# Designing a minibinder for a tail fiber assembly protein

The target is a tail fiber assembly protein from Enterobacteriaceae, or possibly one domain of it.

Target sequence: MAKYYSKETGGFYDDRLKEDYDKNGSWPSDTVHIPDDLYDELLSGYGNGKIIIANGDGYPMLSDPQPMSLEDRVSIAENTKSSLMNDVSIKISTLQDAVDMDIATDEEIEMLTKLKRYRVLLNRVDTSVDADISWPEMPV

The binder is a minibinder of 81 residues in three helices.

Starting sequence: SDDDDEDRDLAFALIEYKKNQFRQKIREARREGKLDSKTRAELFKELMRQLAQVIEEFGSEELAEEIMQFVRRFIRNAAAQ

Backbone model:
């Protein structure tokens, strides 16, 4: 069983699964063979916090992780904001249903108010800045 | 034993296969201009479901925890992409 690496995809491929890859048309054209000892070294280094990059010949090697780019930091912040907005909107919807059906407890009415305030603050978070973002705290 | 090492190697090969299929779907969605946060989240949920199936199939609690470390690491990096 031979291991391969693709610079194009950044992935490792095992020829035991070649038929499965071929059925999907997903075996890359730029694979290079990876000796078992090198594969084990790469896997171990990755597990210990290193990253895997391709050299100019398309072979994988271990490297130290790079600081995250501004673009990547913005993308993560945008995804975080979106996830938090979705989560709080679901909670608000449930509590709003209880209010609409006139079965909400005093505690549920208070929580609804807190969550609506939180959602307003969350929406105002600017994810496009190169600075530490101060996320509002989700009410409990 | 040597059988445990082969099971571990096969488990990681299957994990890599699922990761590669995920990478391909992300690239296809990006190429078609359809990669938004909802689509990315749905693809990510499908990946997690498939990885869980691989981990359950191999049955070893020790192997499952080892694989989960690599999966958590991949998830964190994929969220940055």
């Amino acid at each position: 069983m031979a291991k391969y690496y693709s610079k194009e995809t950044g992935g490792f491929y095992d020829d035991r699964l070649k038929e499965d890859y071929d059925k999907n048309g997903s075996w890359p054209s730029d694979t290079v063979h990876i000796p078992d000892d090198l594969y084990d070294e790469l896997l171990s280094g990755y597990g210990n916090g290193k990253i895997i990059i391709a050299n100019g010949d398309g072979y994988p090697m271990l490297s130290d992780p790079q600081p995250m780019s501004l673009e990547d930091r913005v993308s993560i912040a945008e995804n975080t904001k979106s996830s938090l907005m979705n989560d709080v909107s679901i909670k608000i919807s449930t509590l709003q249903d209880a209010v609409d059906m006139d079965i909400a407890t005093d505690e549920e009415i208070e929580m609804l108010t807190k969550l609506k305030r939180y959602r307003v603050l969350l929406n105002r978070v600017d994810t496009s800045v190169d600075a530490d973002i101060s996320w509002p705290e989700m009410p409990v | 034993s040597d059988d445990d090492d082969e099971d571990r190697d096969l488990a990681f090969a299957l994990i890599e296969y699922k990761k590669n299929q995920f990478r391909q779907k992300i690239r296809e969605a990006r190429r078609e201009g359809k990669l938004d946060s909802k689509t990315r989240a749905e693809l990510f949920k499908e990946l997690m479901r498939q990885l869980a199936q691989v981990i359950e199939e191999f049955g070893s609690e020790e192997l499952a925890e080892e694989i989960m470390q690599f999966v958590r690491r991949f998830i964190r990096n994929a969220a940055a992409q």

The site includes a strand bearing target Phe12 and Tyr13, helical stretches around Tyr21 and Tyr46, and neighbouring loops. All structures and binding outcomes here are computed, not measured. Each mutant is built on and compared with the template, the best design so far. Substitutions always refer to the binder.

## Mutant 1

Binder Leu10 rests on target Arg16, Asn20 hydrogen-bonds to target Tyr21 and the Phe12 backbone, and Arg73 to the target backbone at Tyr46, Gly49 and Lys50. What do L10R, N20H and R73N do?

The mutant ranks far worse, and its pose shifts. Arg10 only grazes target Arg16, His20 bonds to target Tyr13 and Ser26 instead, and Asn73 keeps part of the backbone bonding. Charge repulsion at position 10 or the bulkier ring at 20 may be responsible.

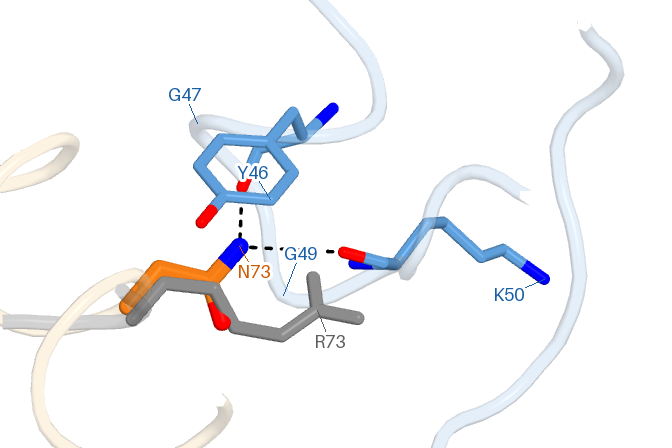
R73N near target Tyr46, Gly49 and Lys50, with the old binder laid onto the new pose, the old side chain gray, the new one orange and target residues blue. In every panel, a dashed line is a polar contact in that particular model; the text goes by what most predictions agree on, which may be fewer bonds.

## Mutant 2

Binder Asp5, early in helix 1, has no steady target contact. Does D5A matter?

The ranking is essentially unchanged. Alanine is equally out of reach, which probably explains it.

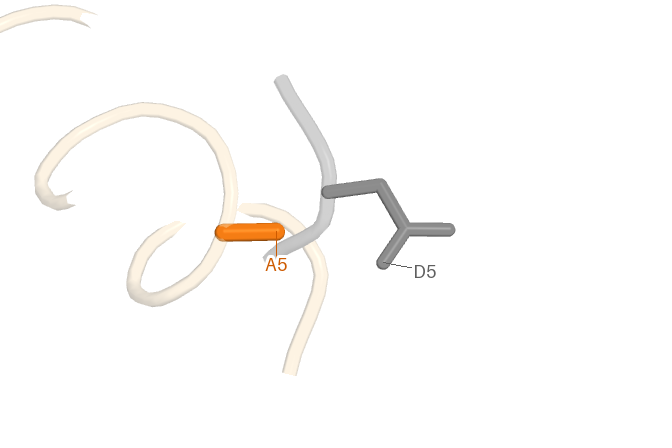
D5A, with no target residue close enough to draw.

## Mutant 3

Binder Gln24 brushes target Asn24, Gly25 and Ser26. How does Q24R fare?

It ranks about level with the template. Arginine lies against target Asn24, but this peripheral contact apparently adds little.

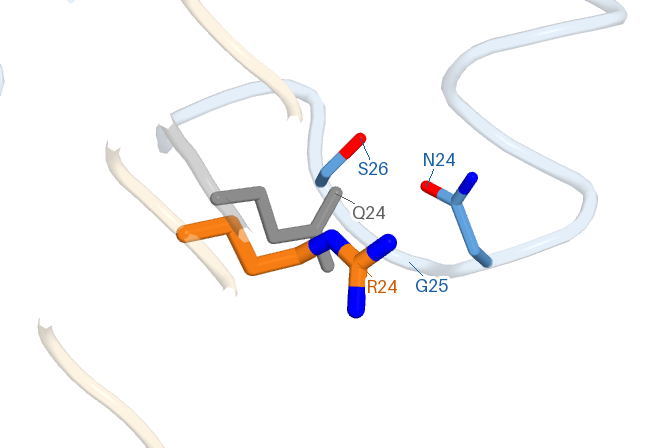
Q24R beside target Asn24, Gly25 and Ser26.

## Mutant 4

Binder Leu47 makes no steady contact, Arg73 bonds to the backbone around target Gly49, and Asn77 to target Tyr46. What follows from L47F, R73N and N77Q?

The modelled interface improves, and this mutant becomes the template. Phe47 stays clear of the target and Asn73 merely sits against target Gly49, but Gln77 meets target Tyr46 and Ile51 and bonds to the Lys50 backbone. Glutamine's extra reach may help, though its contribution is not isolated.

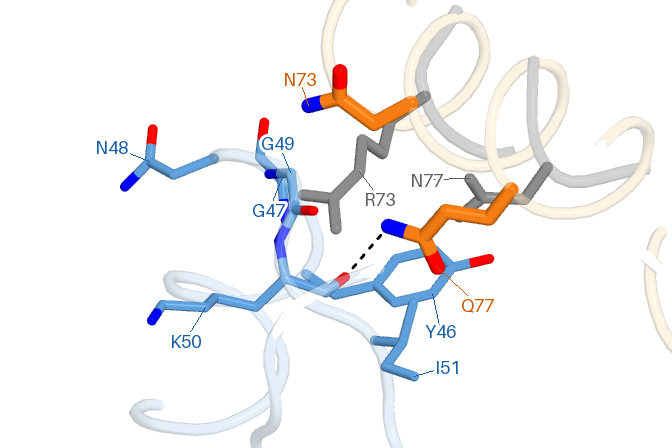
R73N and N77Q by target Tyr46 through Ile51, with the old binder laid onto the new pose.

## Mutant 5

Binder Lys19 skims target Tyr46, Gln77 engages target Tyr46, Lys50 and Ile51, and Ala79 touches target Ile76. What about K19L, Q77K and A79L?

This combination ranks worse. Leu19 and Lys77 find no steady partner, and Leu79 hardly reaches target Ile76. The pose shifts, costing binder Asp9 its salt bridges, and new polar contacts from binder Glu16 apparently cannot compensate.

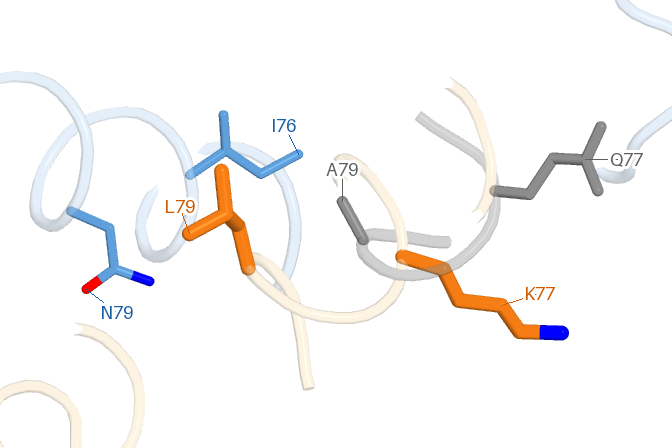
Q77K and A79L with target Ile76 and Asn79, the old binder laid onto the new pose.

## Mutant 6

Binder Phe12 leans on target Leu43, and Ile55 on target Met138. Binder Tyr17 lies across target Leu17, Asp20 and Tyr21 and bonds to Asn24. How do F12L, Y17R and I55M compare?

The modelled interface deteriorates sharply. Leu12 loses its contact, Met55 moves to target Val140, and Arg17 forms a salt bridge with target Asp20 but leaves Leu17 and Asn24. The added charge pair probably cannot replace the packing of the aromatic rings.

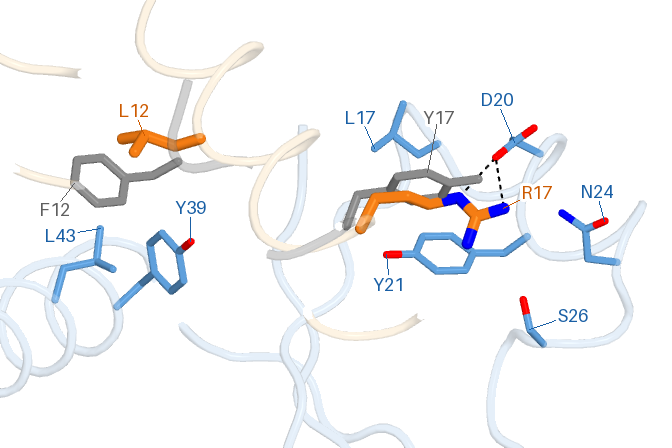
Y17R and F12L among target Leu17, Asp20, Tyr21 and Leu43.

## Mutant 7

Binder Asp2 is clear of the target, Glu16 rests on target Phe12, and Ile75 on target Ile76. Do D2L, E16D and I75V make a difference?

The ranking holds steady. Leu2 touches nothing, and the shorter Asp16 and Val75 keep their packing, which may be why. Asp16 also bonds to target Tyr39, with no net benefit here.

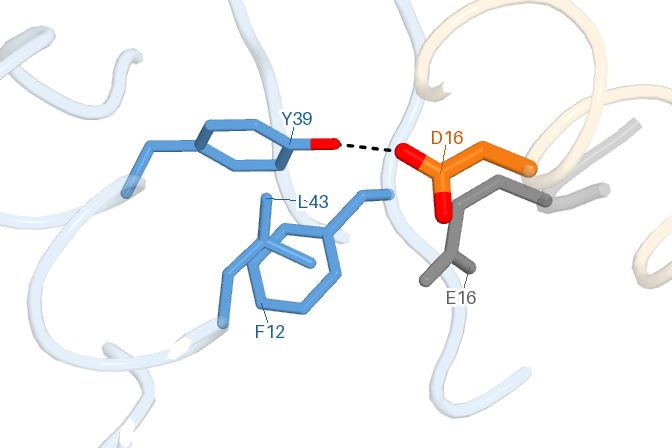
E16D near target Phe12, Tyr39 and Leu43.

## Mutant 8

Binder Phe12 covers target Leu43, while Glu56 and Glu65 graze target Lys91 and Glu137, respectively. What comes of F12E, E56D and E65Q?

The result ranks far worse. Asp56 remains marginal and Gln65 bonds to target Glu137, but Glu12 scarcely meets target Leu43. A carboxylate is a poor partner for leucine, so F12E is the likeliest cause.

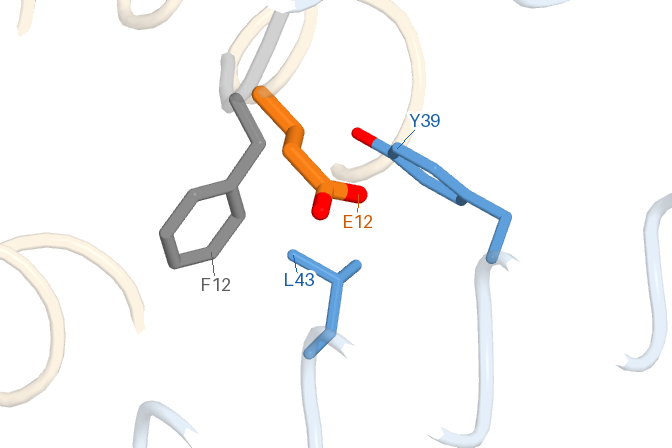
F12E beside target Tyr39 and Leu43.

## Mutant 9

Binder Gln21 bonds to target Asn24 and Ser26, Glu61 touches target Val140 near the like-charged Glu137, and Gln69 brushes target Gly47. What happens with Q21K, E61K and Q69F?

The modelled interface deteriorates. Phe69 settles on target Gly47, but Lys21 loses the hydrogen bonds and Lys61 forms no salt bridge. The lost contacts may outweigh any relief of repulsion.

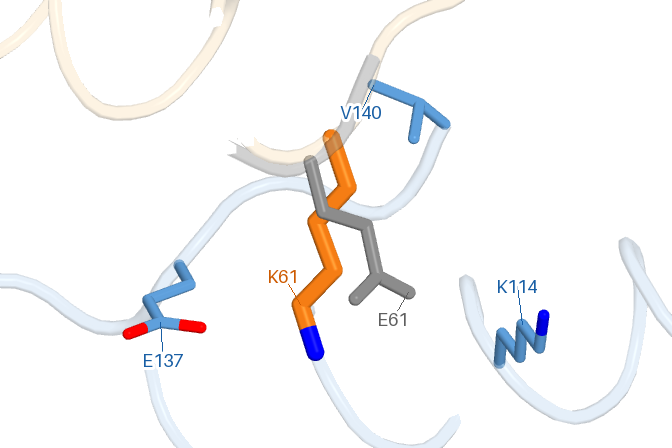
E61K near target Lys114, Glu137 and Val140.

## Mutant 10

Binder Lys19 makes only glancing contact with target Tyr46. What does K19Y do alone?

It ranks far worse. Tyr19 has no steady target contact, while binder Glu16 gains contact with target Tyr39. These changes do not explain so large a drop.

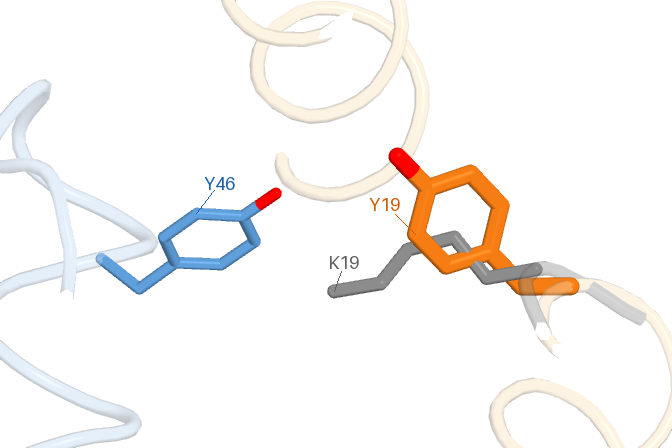
K19Y beside target Tyr46.

## Mutant 11

Binder Leu14 rests on target Leu17, Ala52 skims target Asp87 and Lys91, and Phe74 lies against target Tyr46. Where do L14Q, A52E and F74M rank?

They rank worse than the template. Glu52 has no steady contact, while Gln14 and Met74 keep their partners. A polar amide and a flexible chain may fit these nonpolar surfaces less well.

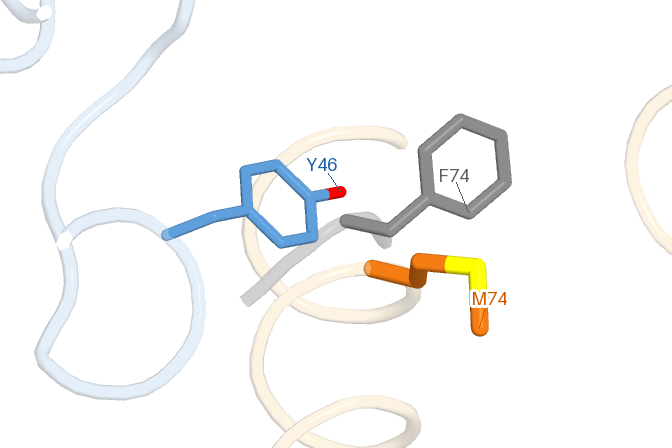
F74M against target Tyr46.

## Mutant 12

Binder Asp9 forms salt bridges with target Lys3 and Arg16, Tyr17 spans the patch around target Tyr21, and Phe44 grazes target Asn79 and Ser83. What is the effect of D9N, Y17I and F44Q?

The mutant ranks far worse, and its placement is too uncertain to read contacts from. Removing the charge and the tyrosine ring plausibly undermines helix 1's hold, while Gln44 could disturb the binder's own packing.

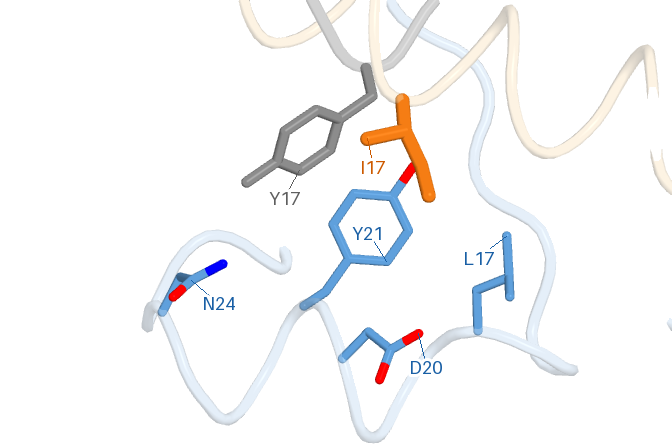
Y17I with target Leu17, Asp20, Tyr21 and Asn24.

## Mutant 13

Binder Lys19 brushes target Tyr46, Arg27 touches target Thr9, and Phe70 covers target Leu43 and Tyr46. How do K19R, R27A and F70A fare?

A large deterioration of the modelled interface follows. Arg19 only skims target Gly10 and Tyr46, and neither alanine reaches the target. Ala70 probably leaves a hydrophobic gap, though all three substitutions could contribute.

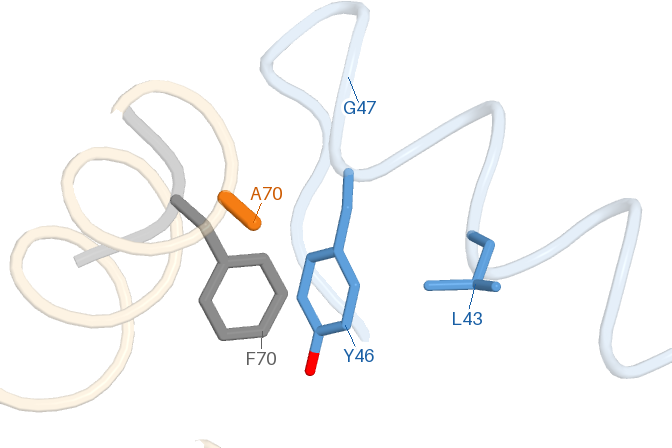
F70A facing target Leu43, Tyr46 and Gly47.

## Mutant 14

Binder Asn20 bonds to target Tyr21 and the Phe12 backbone, Met48 rests on target Ser83 and Leu84, and Glu61 on target Val140. What do N20S, M48H and E61H bring?

The design ranks far worse, with a shifted pose. Neither histidine holds a contact, and Ser20 loses the hydrogen bonds. Serine may be too short to bridge asparagine's partners.

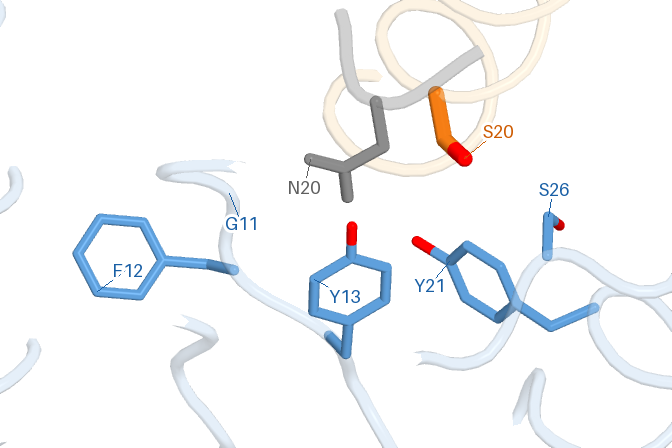
N20S among target Phe12, Tyr13, Tyr21 and Ser26.

## Mutant 15

Binder Gln69, in helix 3, just reaches target Gly47. How does Q69K compare?

It ranks better and becomes the template. Lysine's contact is just as faint, so contacts do not explain the gain. A positive charge might suit this acidic target overall.

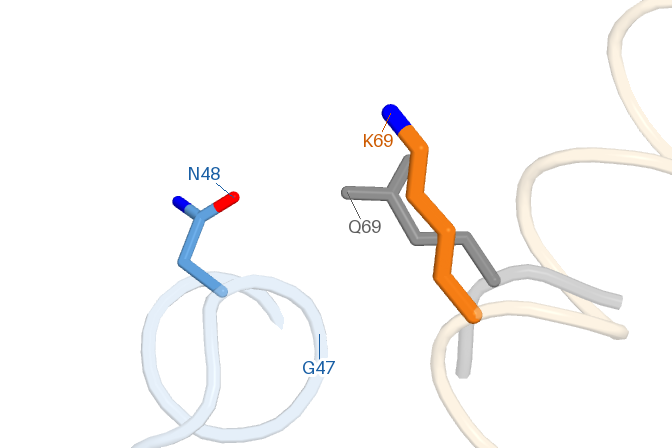
Q69K near target Gly47 and Asn48.

## Mutant 16

Binder Glu16 rests on target Phe12, Ile55 on target Met138, and Phe70 on target Leu43 and Tyr46. What results from E16D, I55L and F70V?

The modelled interface improves, and all three are carried forward. Each keeps its packing, and Asp16 bonds to target Tyr39. Binder Arg8 gains a salt bridge with target Asp40, and binder Lys69 settles onto target Gly47. Smaller side chains may let the helices seat more closely, but E16D was part of a neutral mutant earlier, and no substitution can be singled out.

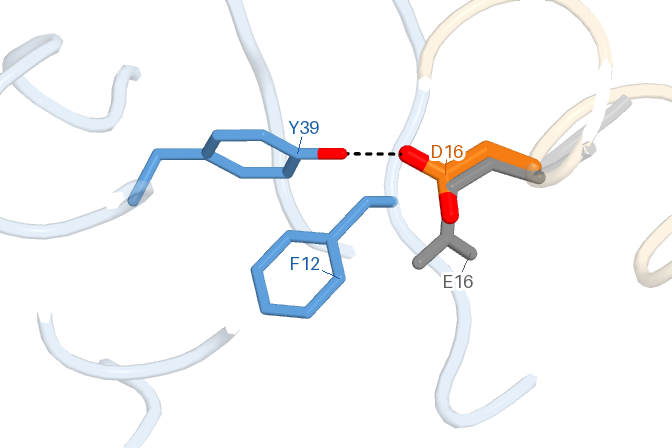
E16D beside target Phe12 and Tyr39.

## Mutant 17

Binder Arg23 bonds to the backbone of target Thr9 and Gly10, Ala52 skims target Asp87 and Lys91, and Ala64 skims target Val140. What changes with R23T, A52E and A64I?

The ranking barely moves. Thr23 only grazes target Thr9, and Glu52 and Ile64 have no steady contacts. Arginine's bonds seem dispensable, or are perhaps offset as binder Gln21 regains a bond to target Ser26.

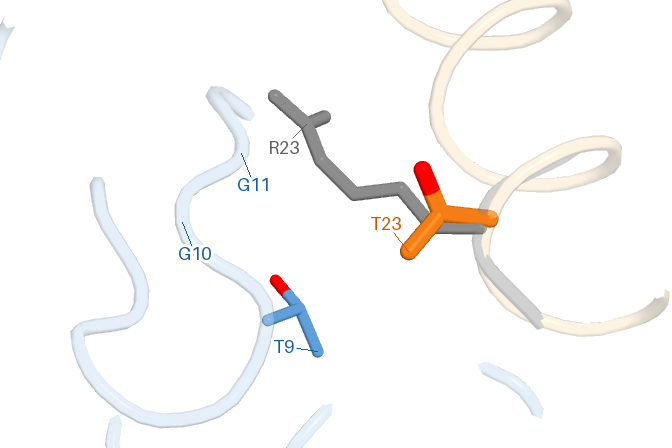
R23T near target Thr9, Gly10 and Gly11.

## Mutant 18

Binder Asp16 touches target Phe12 and bonds to Tyr39, Ala52 brushes target Asp87 and Lys91, and Arg76 lies on target Met68 and Ile76. How do D16T, A52Q and R76K turn out?

This mutant ranks worse. Lys76 keeps its partners and Gln52 stays marginal, while Thr16 retains its packing without the hydrogen bond. Binder Arg8 loses its salt bridge and binder Met48 its packing, so the cost may be shared.

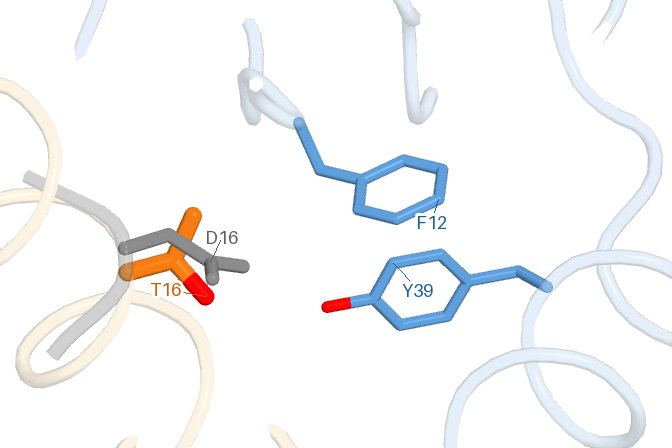
D16T beside target Phe12 and Tyr39.

## The final design

The best design is mutant 16, carrying E16D, L47F, I55L, Q69K, F70V, R73N and N77Q. It ranks far better than the start, and its interface is predicted with confidence.

Final sequence: SDDDDEDRDLAFALIDYKKNQFRQKIREARREGKLDSKTRAELFKEFMRQLAQVLEEFGSEELAEEIMKVVRNFIRQAAAQ

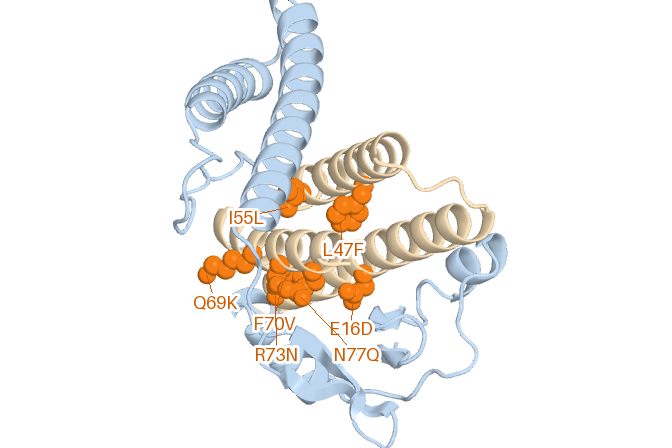
The final complex, with the target pale blue, the binder pale orange and side chains that differ from the start as orange spheres.

## What this target wants

Most substitutions were made in groups, so these preferences are largely inferred. On binder helix 1, the predictions favor Phe12 against target Leu43, Tyr17 across target Leu17, Asp20 and Tyr21, and Asn20 bonding to target Tyr21 and the Phe12 backbone. They also favor acidic side chains at binder position 9, facing target Lys3 and Arg16, and at 16, near target Tyr39.

On binder helix 3, they favor lysine at 69, a hydrophobic residue at 70 (valine suffices) and Phe74 against target Tyr46. Amides at 73 and 77 suit the target stretch from Tyr46 to Ile51. Helix 2 adds nonpolar packing, through binder Met48 on target Leu84 and binder Leu55 on target Met138.

The predictions argue against replacing the rings at binder positions 12 and 17, resizing Asn20 or trimming position 70 to alanine. Binder Lys19 is best kept despite its faint contact: tyrosine there is harmful on its own, and the mutants carrying leucine or arginine also rank lower.